Side-chain replacements in a minibinder against a rhodanese domain-containing protein

The surface covered by the binder combined a helix bearing tyrosines and aliphatic side chains, a second helix running into a largely nonpolar loop, and nearby basic residues. It belonged to the target, a rhodanese domain-containing protein from a viral metagenome. All structures and outcomes described here were computed, and none was measured experimentally.

Target sequence: MPSPISPQTPLSPETLRDYLRSTKDDWNYITPIDFYNKYYLKRNNVRNAYYLIDLRSNAEYKKGHVKGSKNIYWLHILDEENLKKLPKNKTIFLICYVGHTSSQVLTLLKLLGYNVISIKYGYGLSPVKHVPVAGWLDYGLPLVASSSSK

Starting binder sequence: MSDLSFEELLDRVGKLMKKQGLVSKRFAKTVKEVKKTGDKGLKKYAKQIALNNLAFLLNEGIDEKETKELYEAIKKADN

Structure prediction before any mutation:
């Protein structure tokens, strides 16, 4: 059973190859609707048992986001101040624009030993005109805006 | 509630969502197109969005009587 890469294990093609092949059996993705029904709705204790990160810019987060998500811009996810916020003992769900950024972050955090799952297709705001997306918005799931100042 | 059309129920859902701070340009656009075209697929989509957002409000305990009445009415609506 492959383990997360420890700080003492050098990164090598061999160790990364073993990690990569292990992902065949552990998909690490969830659809927005499955996340919504299984984790988000009707279970306050379940809601407290996970950590949801919105990887988008703060500007997009403010316009509308999943209630209860925390905004950490994807390029800053590994900054020390942000790593301190990431729980090792909870499932971390990642949501971004359309799933691309969250997939990159997923791999990095899995290698660092976090239990991470990417929400497929993110919010569904793909800039690519012909890519079909089935994101949070395509399912019509609820958004809240950040409250304006008083 | 039982005497409201499907489209009137959608309007009521939209007002409740706005009152509670839910943002859904997709819902507003879909409702507009349902009213314009009567398209069966768009009606199904509007129903899906309405039920998903009403389920959220029920889970939050918000306006529980009105939310539940709308949920049941939308769920039963012939579209």
């Amino acid at each position: 059973m492959p383990s997360p890469i420890s700080p003492q294990t050098p990164l090598s093609p061999e160790t990364l190859r073993d990690y990569l092949r292990s992902t065949k059996d552990d998909w690490n993705y969830i659809t927005p609707i499955d996340f919504y029904n299984k984790y988000y709705l009707k279970r306050n204790n379940v809601r407290n048992a996970y950590y949801l990160i919105d990887l988008r810019s703060n500007a997009e987060y403010k316009k509308g986001h999943v209630k209860g998500s925390k905004n950490i811009y994807w390029l800053h996810i590994l900054d020390e101040e942000n790593l301190k916020k990431l729980p090792k003992n909870k499932t971390i769900f990642l949501i971004c624009y359309v799933g691309h950024t969250s997939s990159q972050v997923l791999t990095l955090l899995k290698l660092l030993g976090y239990n991470v799952i990417s929400i497929k297709y993110g919010y569904g705001l793909s800039p690519v005109k012909h890519v079909p997306v089935a994101g949070w918005l395509d399912y019509g799931l609820p958004l809240v805006a950040s409250s304006s100042s008083k | 509630m039982s005497d409201l059309s499907f489209e009137e129920l959608l309007d009521r859902v939209g007002k409740l969502m706005k009152k509670q701070g839910l943002v859904s340009k997709r819902f507003a656009k879909t409702v507009k197109e349902v009213k314009k075209t009567g398209d069966k697929g768009l009606k199904k989509y509007a129903k899906q969005i309405a039920l998903n957002n009403l389920a959220f409000l029920l889970n939050e305990g918000i306006d529980e009587k009105e939310t539940k009445e709308l949920y049941e009415a939308i769920k039963k609506a012939d579209n």

Every replacement was made in the 79-residue binder, and each variant was compared with its parent, the best design up to that point.

1. The first variant had isoleucine in place of Val23, tyrosine in place of Asn52 and valine in place of Ala55. Val23, in a loop, paired backbone to backbone with target Leu143 and rested on Ala145. In helix 3, Asn52 hydrogen-bonded to target Tyr36 and the Tyr139 backbone and lay against Leu141, while Ala55 grazed Tyr36 and Leu41. The variant far outperformed the starting design in silico and became the parent. Ile23 added contact with target Leu143 and Val144, Tyr52 gave up the Tyr139 bond but packed against Ile33, Tyr36 and Leu141, and Val55 settled on Leu41. Binder Glu60 also exchanged target Arg47 for Arg43. Fuller coverage of nonpolar surface probably helped, although this variant could not apportion the credit.

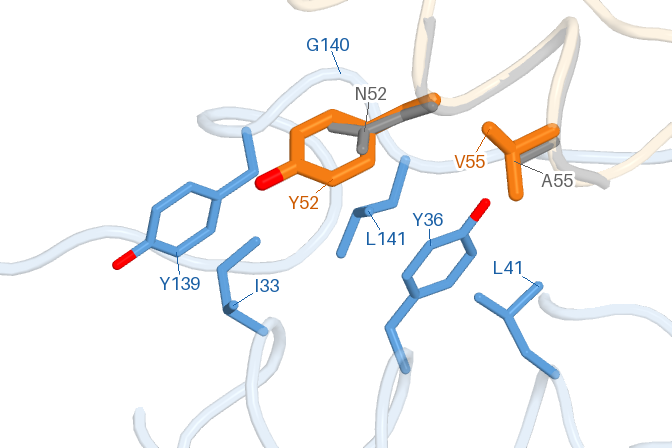
Tyrosine in place of Asn52 and valine in place of Ala55 near target Ile33, Tyr36, Leu41 and Leu141, with old side chains gray, new ones orange and target residues blue. Here and below, any dashes link polar atoms that lie close in one sampled model; a bond that most other predictions lack is treated as absent in the text.

2. Helix 3 received alanine in place of Gln48, phenylalanine in place of Tyr52 and alanine in place of Phe56. Gln48 had bonded to the target's Tyr139 backbone, Tyr52 had covered the patch around Ile33, and Phe56 had lain against Tyr40, Lys67 and Pro142. Together the replacements were predicted to impair binding severely. No reliable binding arrangement emerged. Losing a hydrogen bond, a hydroxyl and an aromatic ring at once left the cause unresolved.

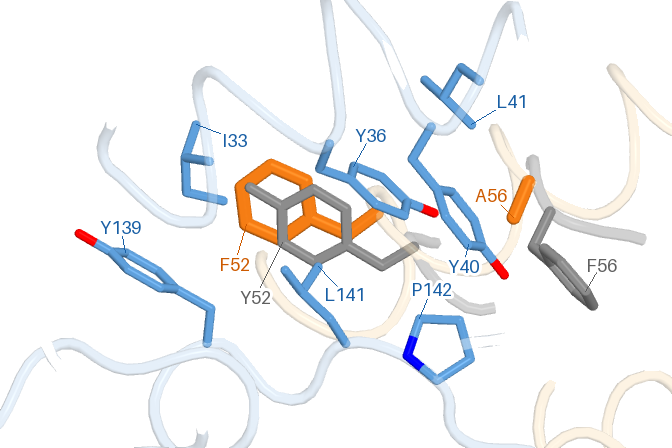
Phenylalanine in place of Tyr52 and alanine in place of Phe56, with target Ile33, Tyr36, Tyr40 and Pro142.

3. Asparagine was put in place of Glu60, a helix 3 residue that formed salt bridges with target Arg43 and Lys67. This variant was expected to be a much weaker binder, and it could not be placed on the target with confidence. A shorter, neutral amide presumably lacked the charge and reach to engage these basic side chains.

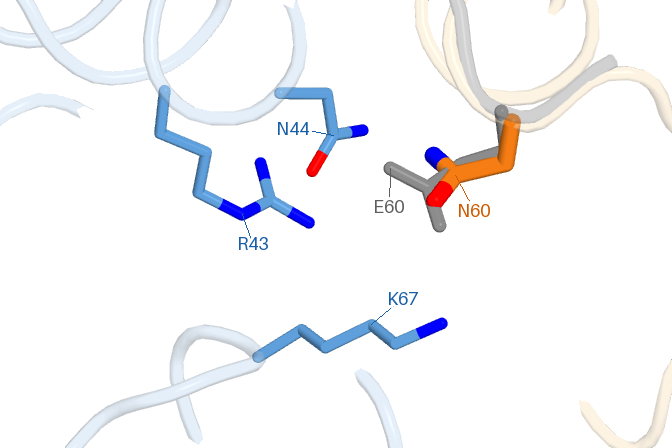
Asparagine in place of Glu60, overlaid on the parent's pose, with target Arg43 and Lys67.

4. This variant combined tyrosine in place of Leu22, lysine in place of Arg26 and alanine in place of Val55. Loop residue Leu22 had skimmed target Pro142 to Val144, Arg26 in helix 2 had packed against Leu137 and bonded to its backbone, and Val55 had rested on Leu41. The combination was predicted to be very harmful. Tyr22 hydrogen-bonded to target Lys67 and touched Val144, but Lys26 moved to Gly140 and Ala55 scarcely reached Leu41. Binder Gln48 also lost its hydrogen bond, and Tyr52 its packing on target Tyr36. The new contacts apparently did not repay these losses.

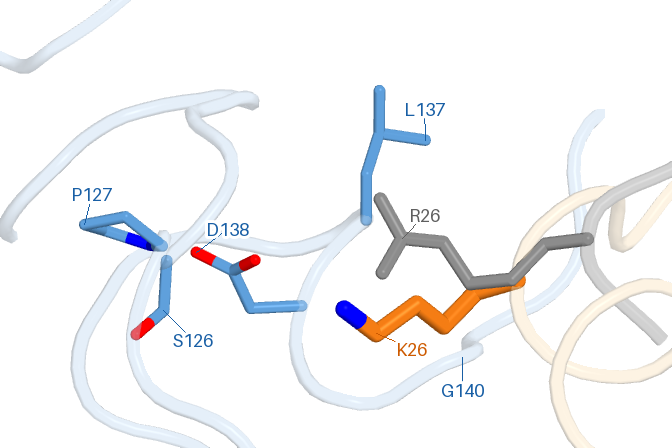
Lysine in place of Arg26, with target Leu137, Asp138 and Gly140.

5. Valine was tested alone in place of Tyr52, whose ring lay against target Ile33, Tyr36 and Leu141. The replacement was predicted to weaken binding greatly, leaving no dependable model of the complex. Valine was probably too short to span the patch, and its branching near the backbone suits helices poorly.

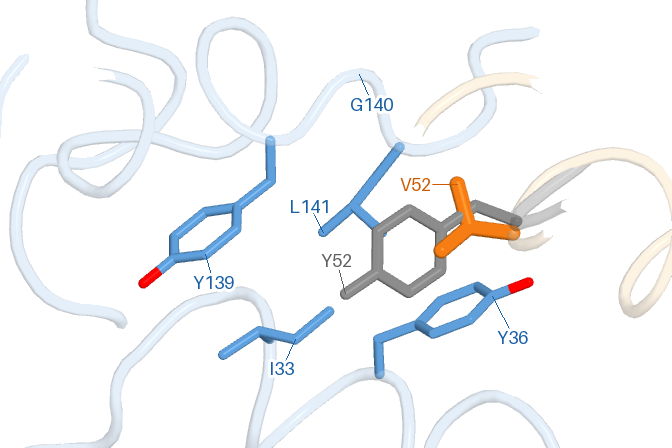
Valine in place of Tyr52, with target Ile33, Tyr36 and Leu141.

6. Isoleucine was introduced in place of Asn53, which reached from helix 3 to bond with the target's Gly140 backbone and touch Pro142. In silico, the variant underperformed by a wide margin, and its position on the target was uncertain. A hydrocarbon side chain cannot satisfy a polar backbone group, which may explain the loss.

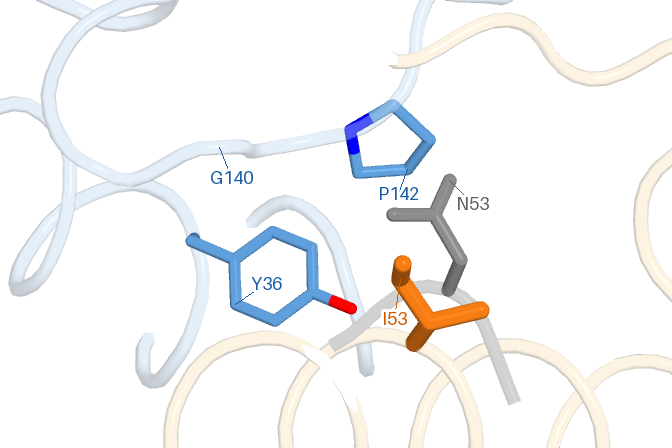
Isoleucine in place of Asn53, with target Gly140 and Pro142.

7. The next variant carried asparagine in place of Arg26, alanine in place of Val55 and lysine in place of Leu58. Arg26 had engaged target Leu137 and Val55 had touched Leu41, whereas Leu58, in helix 3, had no lasting target contact. A much weaker binder was expected. Asn26 only brushed Leu137, Ala55 still met Leu41, and Lys58 found no partner. Shortening residue 26 was a plausible cause, but it was not isolated.

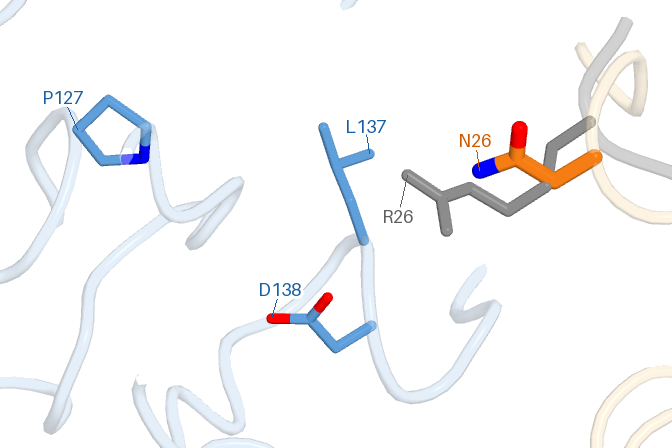
Asparagine in place of Arg26, with target Leu137 and Asp138.

8. Phenylalanine in place of Ile23 was joined by tyrosine in place of Arg26 and glutamine in place of Asn59. Ile23 had lain along target Leu143 to Ala145, Arg26 had bonded to the Leu137 backbone, and Asn59, in helix 3, had packed on Leu41 and bonded to its backbone. The set was predicted to impair binding sharply and gave no trustworthy complex. The rings may have crowded the interface, or the longer amide may have missed its partner.

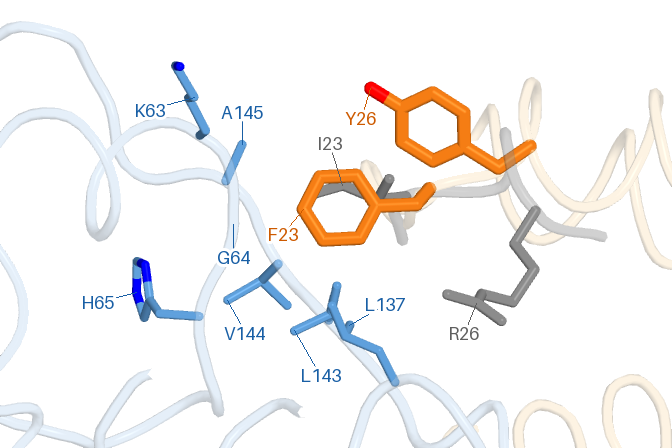
Phenylalanine in place of Ile23 and tyrosine in place of Arg26, overlaid on the parent's pose, with target Leu137, Leu143 and Val144.

9. Lysine was put in place of Ile62, a loop residue without persistent target contact. The replacement was predicted to be helpful, and this variant became the parent. Lys62 made no stable contact either, so the interface did not explain the gain.

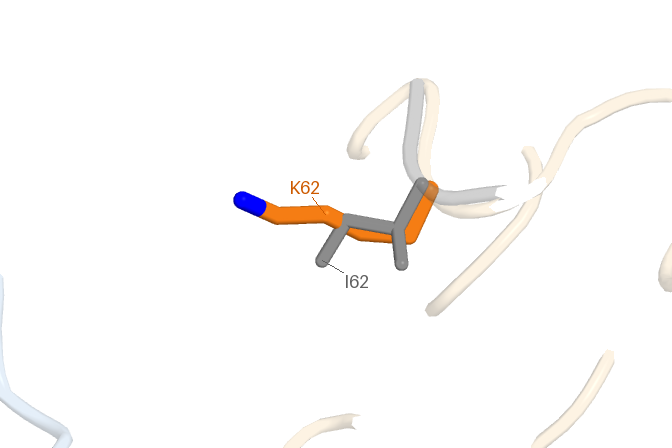
Lysine in place of Ile62, with no target residue near enough to be drawn.

10. Leucine was tried in place of Tyr52, the binder's contact with target Ile33, Tyr36 and Leu141. Binding was predicted to weaken greatly, and no convincing arrangement was found. Leucine is nonpolar and favors helices, so this result, taken with valine, suggested a need for the reach or flat face of tyrosine.

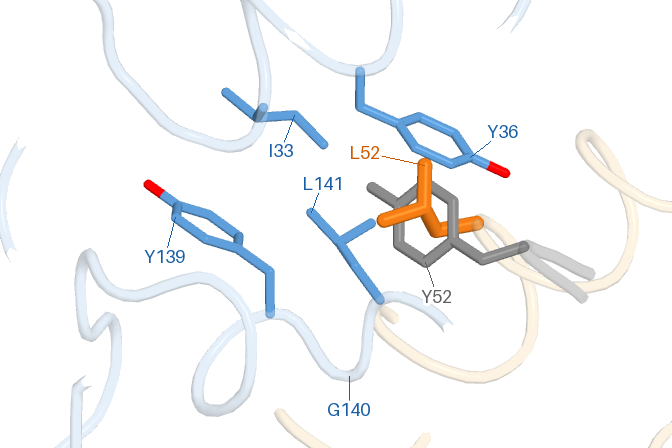
Leucine in place of Tyr52, with target Ile33, Tyr36 and Leu141.

11. In helix 4, methionine was placed in place of Ile74, which had no regular contact with the target. The variant underperformed its parent in silico. Met74 likewise made none, although binder Arg26 gained a salt bridge to target Asp138. The contacts did not account for the decline; altered packing within the binder was one possibility.

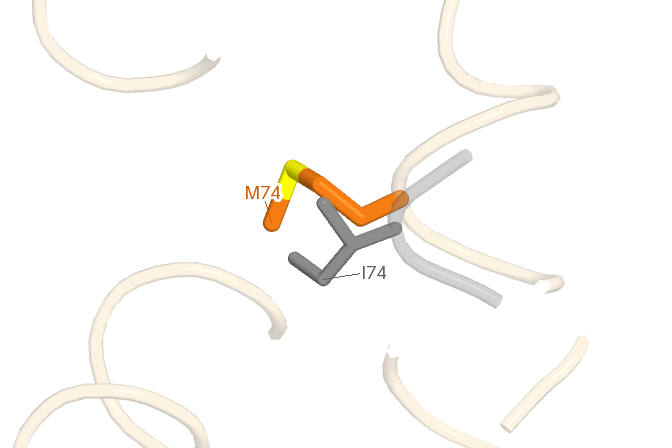
Methionine in place of Ile74, with no target residue near enough to be drawn.

12. Valine in place of Ile23 restored the starting residue. In this parent, Ile23 paired with the backbone of target Leu143 and packed against Leu143 and Val144. The replacement was predicted to be harmless, with no clear benefit, and the parent was retained. Val23 kept those contacts and also touched target Ala145. The extra carbon of isoleucine seemed dispensable, pointing to positions 52 and 55 for the first variant's gain.

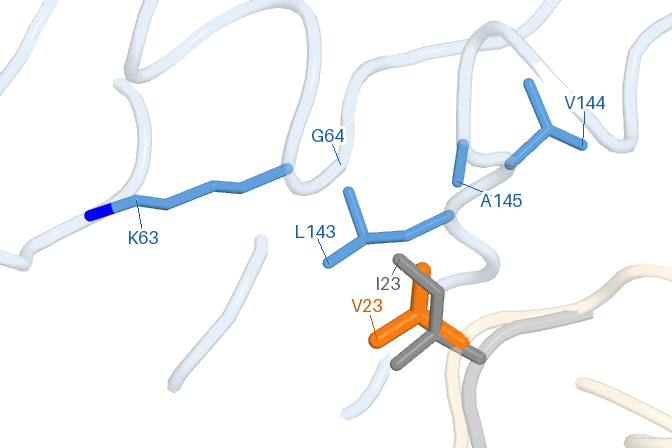
Valine in place of Ile23, with target Leu143, Val144 and Ala145.

13. Arginine in place of Gly21 accompanied phenylalanine in place of Tyr45 and alanine in place of Val55. Loop residue Gly21 had grazed target Leu143 to Ala145 and Ser148, Tyr45 in helix 3 had bonded to the Asp138 backbone, and Val55 had rested on Leu41. The variant fell far short of its parent in silico. All three new residues made only glancing contact, and binder Gln48 lost its bond to target Tyr139, although Arg26 gained a salt bridge to Asp138. Lost hydrogen bonds offered one explanation, but removing the glycine or trimming Val55 could also have mattered.

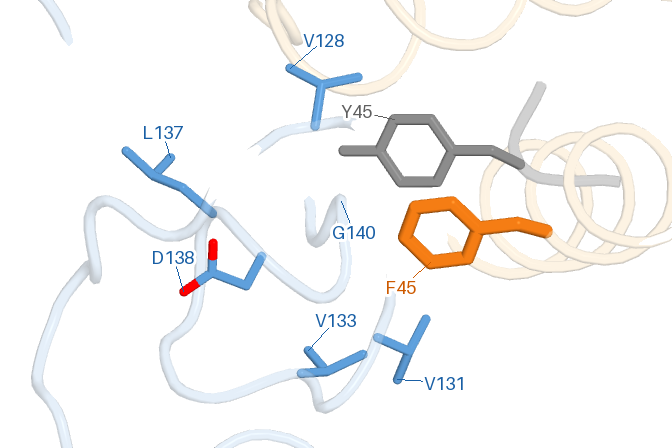
Phenylalanine in place of Tyr45, with target Leu137, Asp138 and Gly140.

14. This variant had methionine in place of Ile23, glutamate in place of Arg26 and leucine in place of Glu60. The old residues had engaged, respectively, target Leu143 and Val144, Leu125 and Leu137, and Arg43 and Lys67. The replacements were predicted to be highly harmful, and the binder's placement became unreliable. Leucine could not form salt bridges, and Glu26 brought negative charge near target Asp138; either might have contributed.

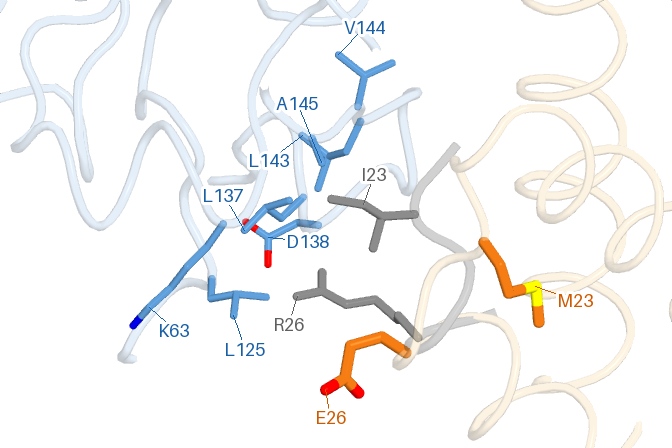
Methionine in place of Ile23 and glutamate in place of Arg26, overlaid on the parent's pose, with target Leu125, Asp138 and Leu143.

15. Serine was introduced in place of Gly21, which only skimmed target Leu143 to Ala145 and Ser148. The variant was expected to be a far weaker binder and yielded no well-defined complex. Such light contacts did not explain the effect. The loop may have needed a backbone conformation that glycine adopts most easily.

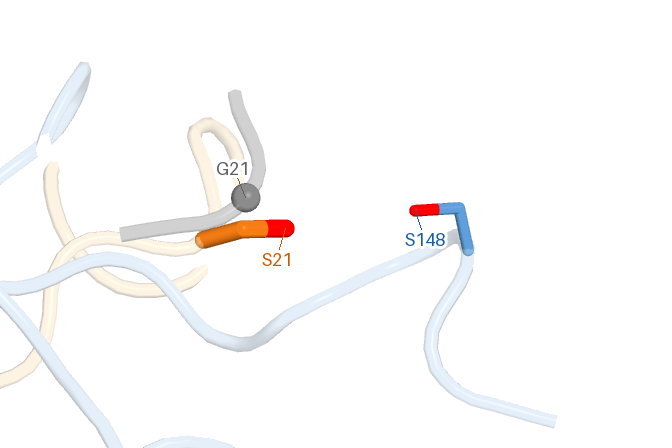
Serine in place of Gly21, with target Ser148.

16. Valine was put in place of Arg26, which lay against target Leu125 and bonded to the Leu137 backbone. A large weakening of binding was predicted. Val26 hardly reached either residue, and binder Ile23 lost its packing on target Leu143. Arginine's length and hydrogen-bonding tip were probably both useful.

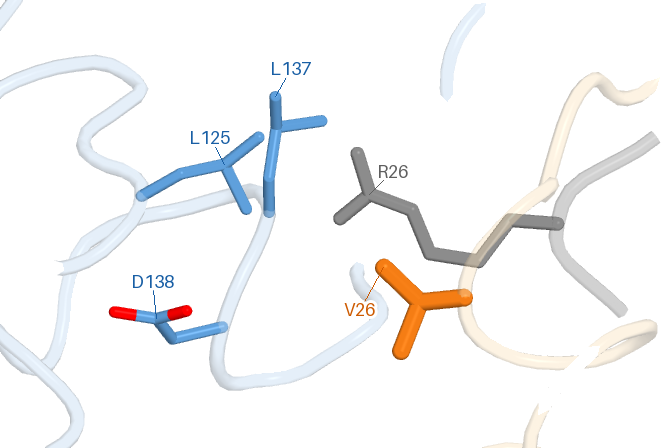
Valine in place of Arg26, with target Leu125, Leu137 and Asp138.

The best design was variant 9, which carried Ile23, Tyr52, Val55 and Lys62. It far outperformed the starting design in silico, with a confidently modelled interface.

Final binder sequence: MSDLSFEELLDRVGKLMKKQGLISKRFAKTVKEVKKTGDKGLKKYAKQIALYNLVFLLNEGKDEKETKELYEAIKKADN

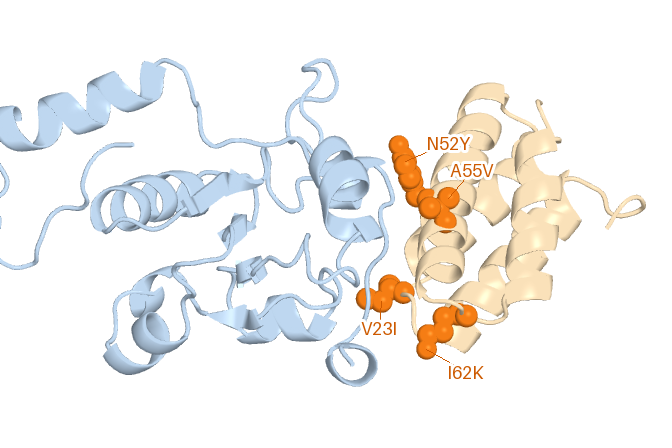
The whole final complex, with the target pale blue, the binder pale orange and side chains that differ from the start as orange spheres.

The predictions favored a binder that covered the target's nonpolar patches while satisfying nearby backbone groups and charges. Single replacements supported tyrosine at binder position 52 over target Ile33, Tyr36 and Leu141, asparagine at 53 for the Gly140 backbone, arginine at 26 for Leu125 and Leu137, and glutamate at 60 for Arg43 and Lys67. In the binder's loops, they favored glycine at 21, valine or isoleucine at 23 and, for unclear reasons, lysine at 62. Binder Tyr45, Gln48 and Asn59 supplied further bonds to the target backbone, and Val55 and Phe56 added packing, but these were varied only in combination. The predictions argued against aliphatic residues at 52, 53 or 26, loss of the charge at 60, a side chain at 21 and methionine at 74.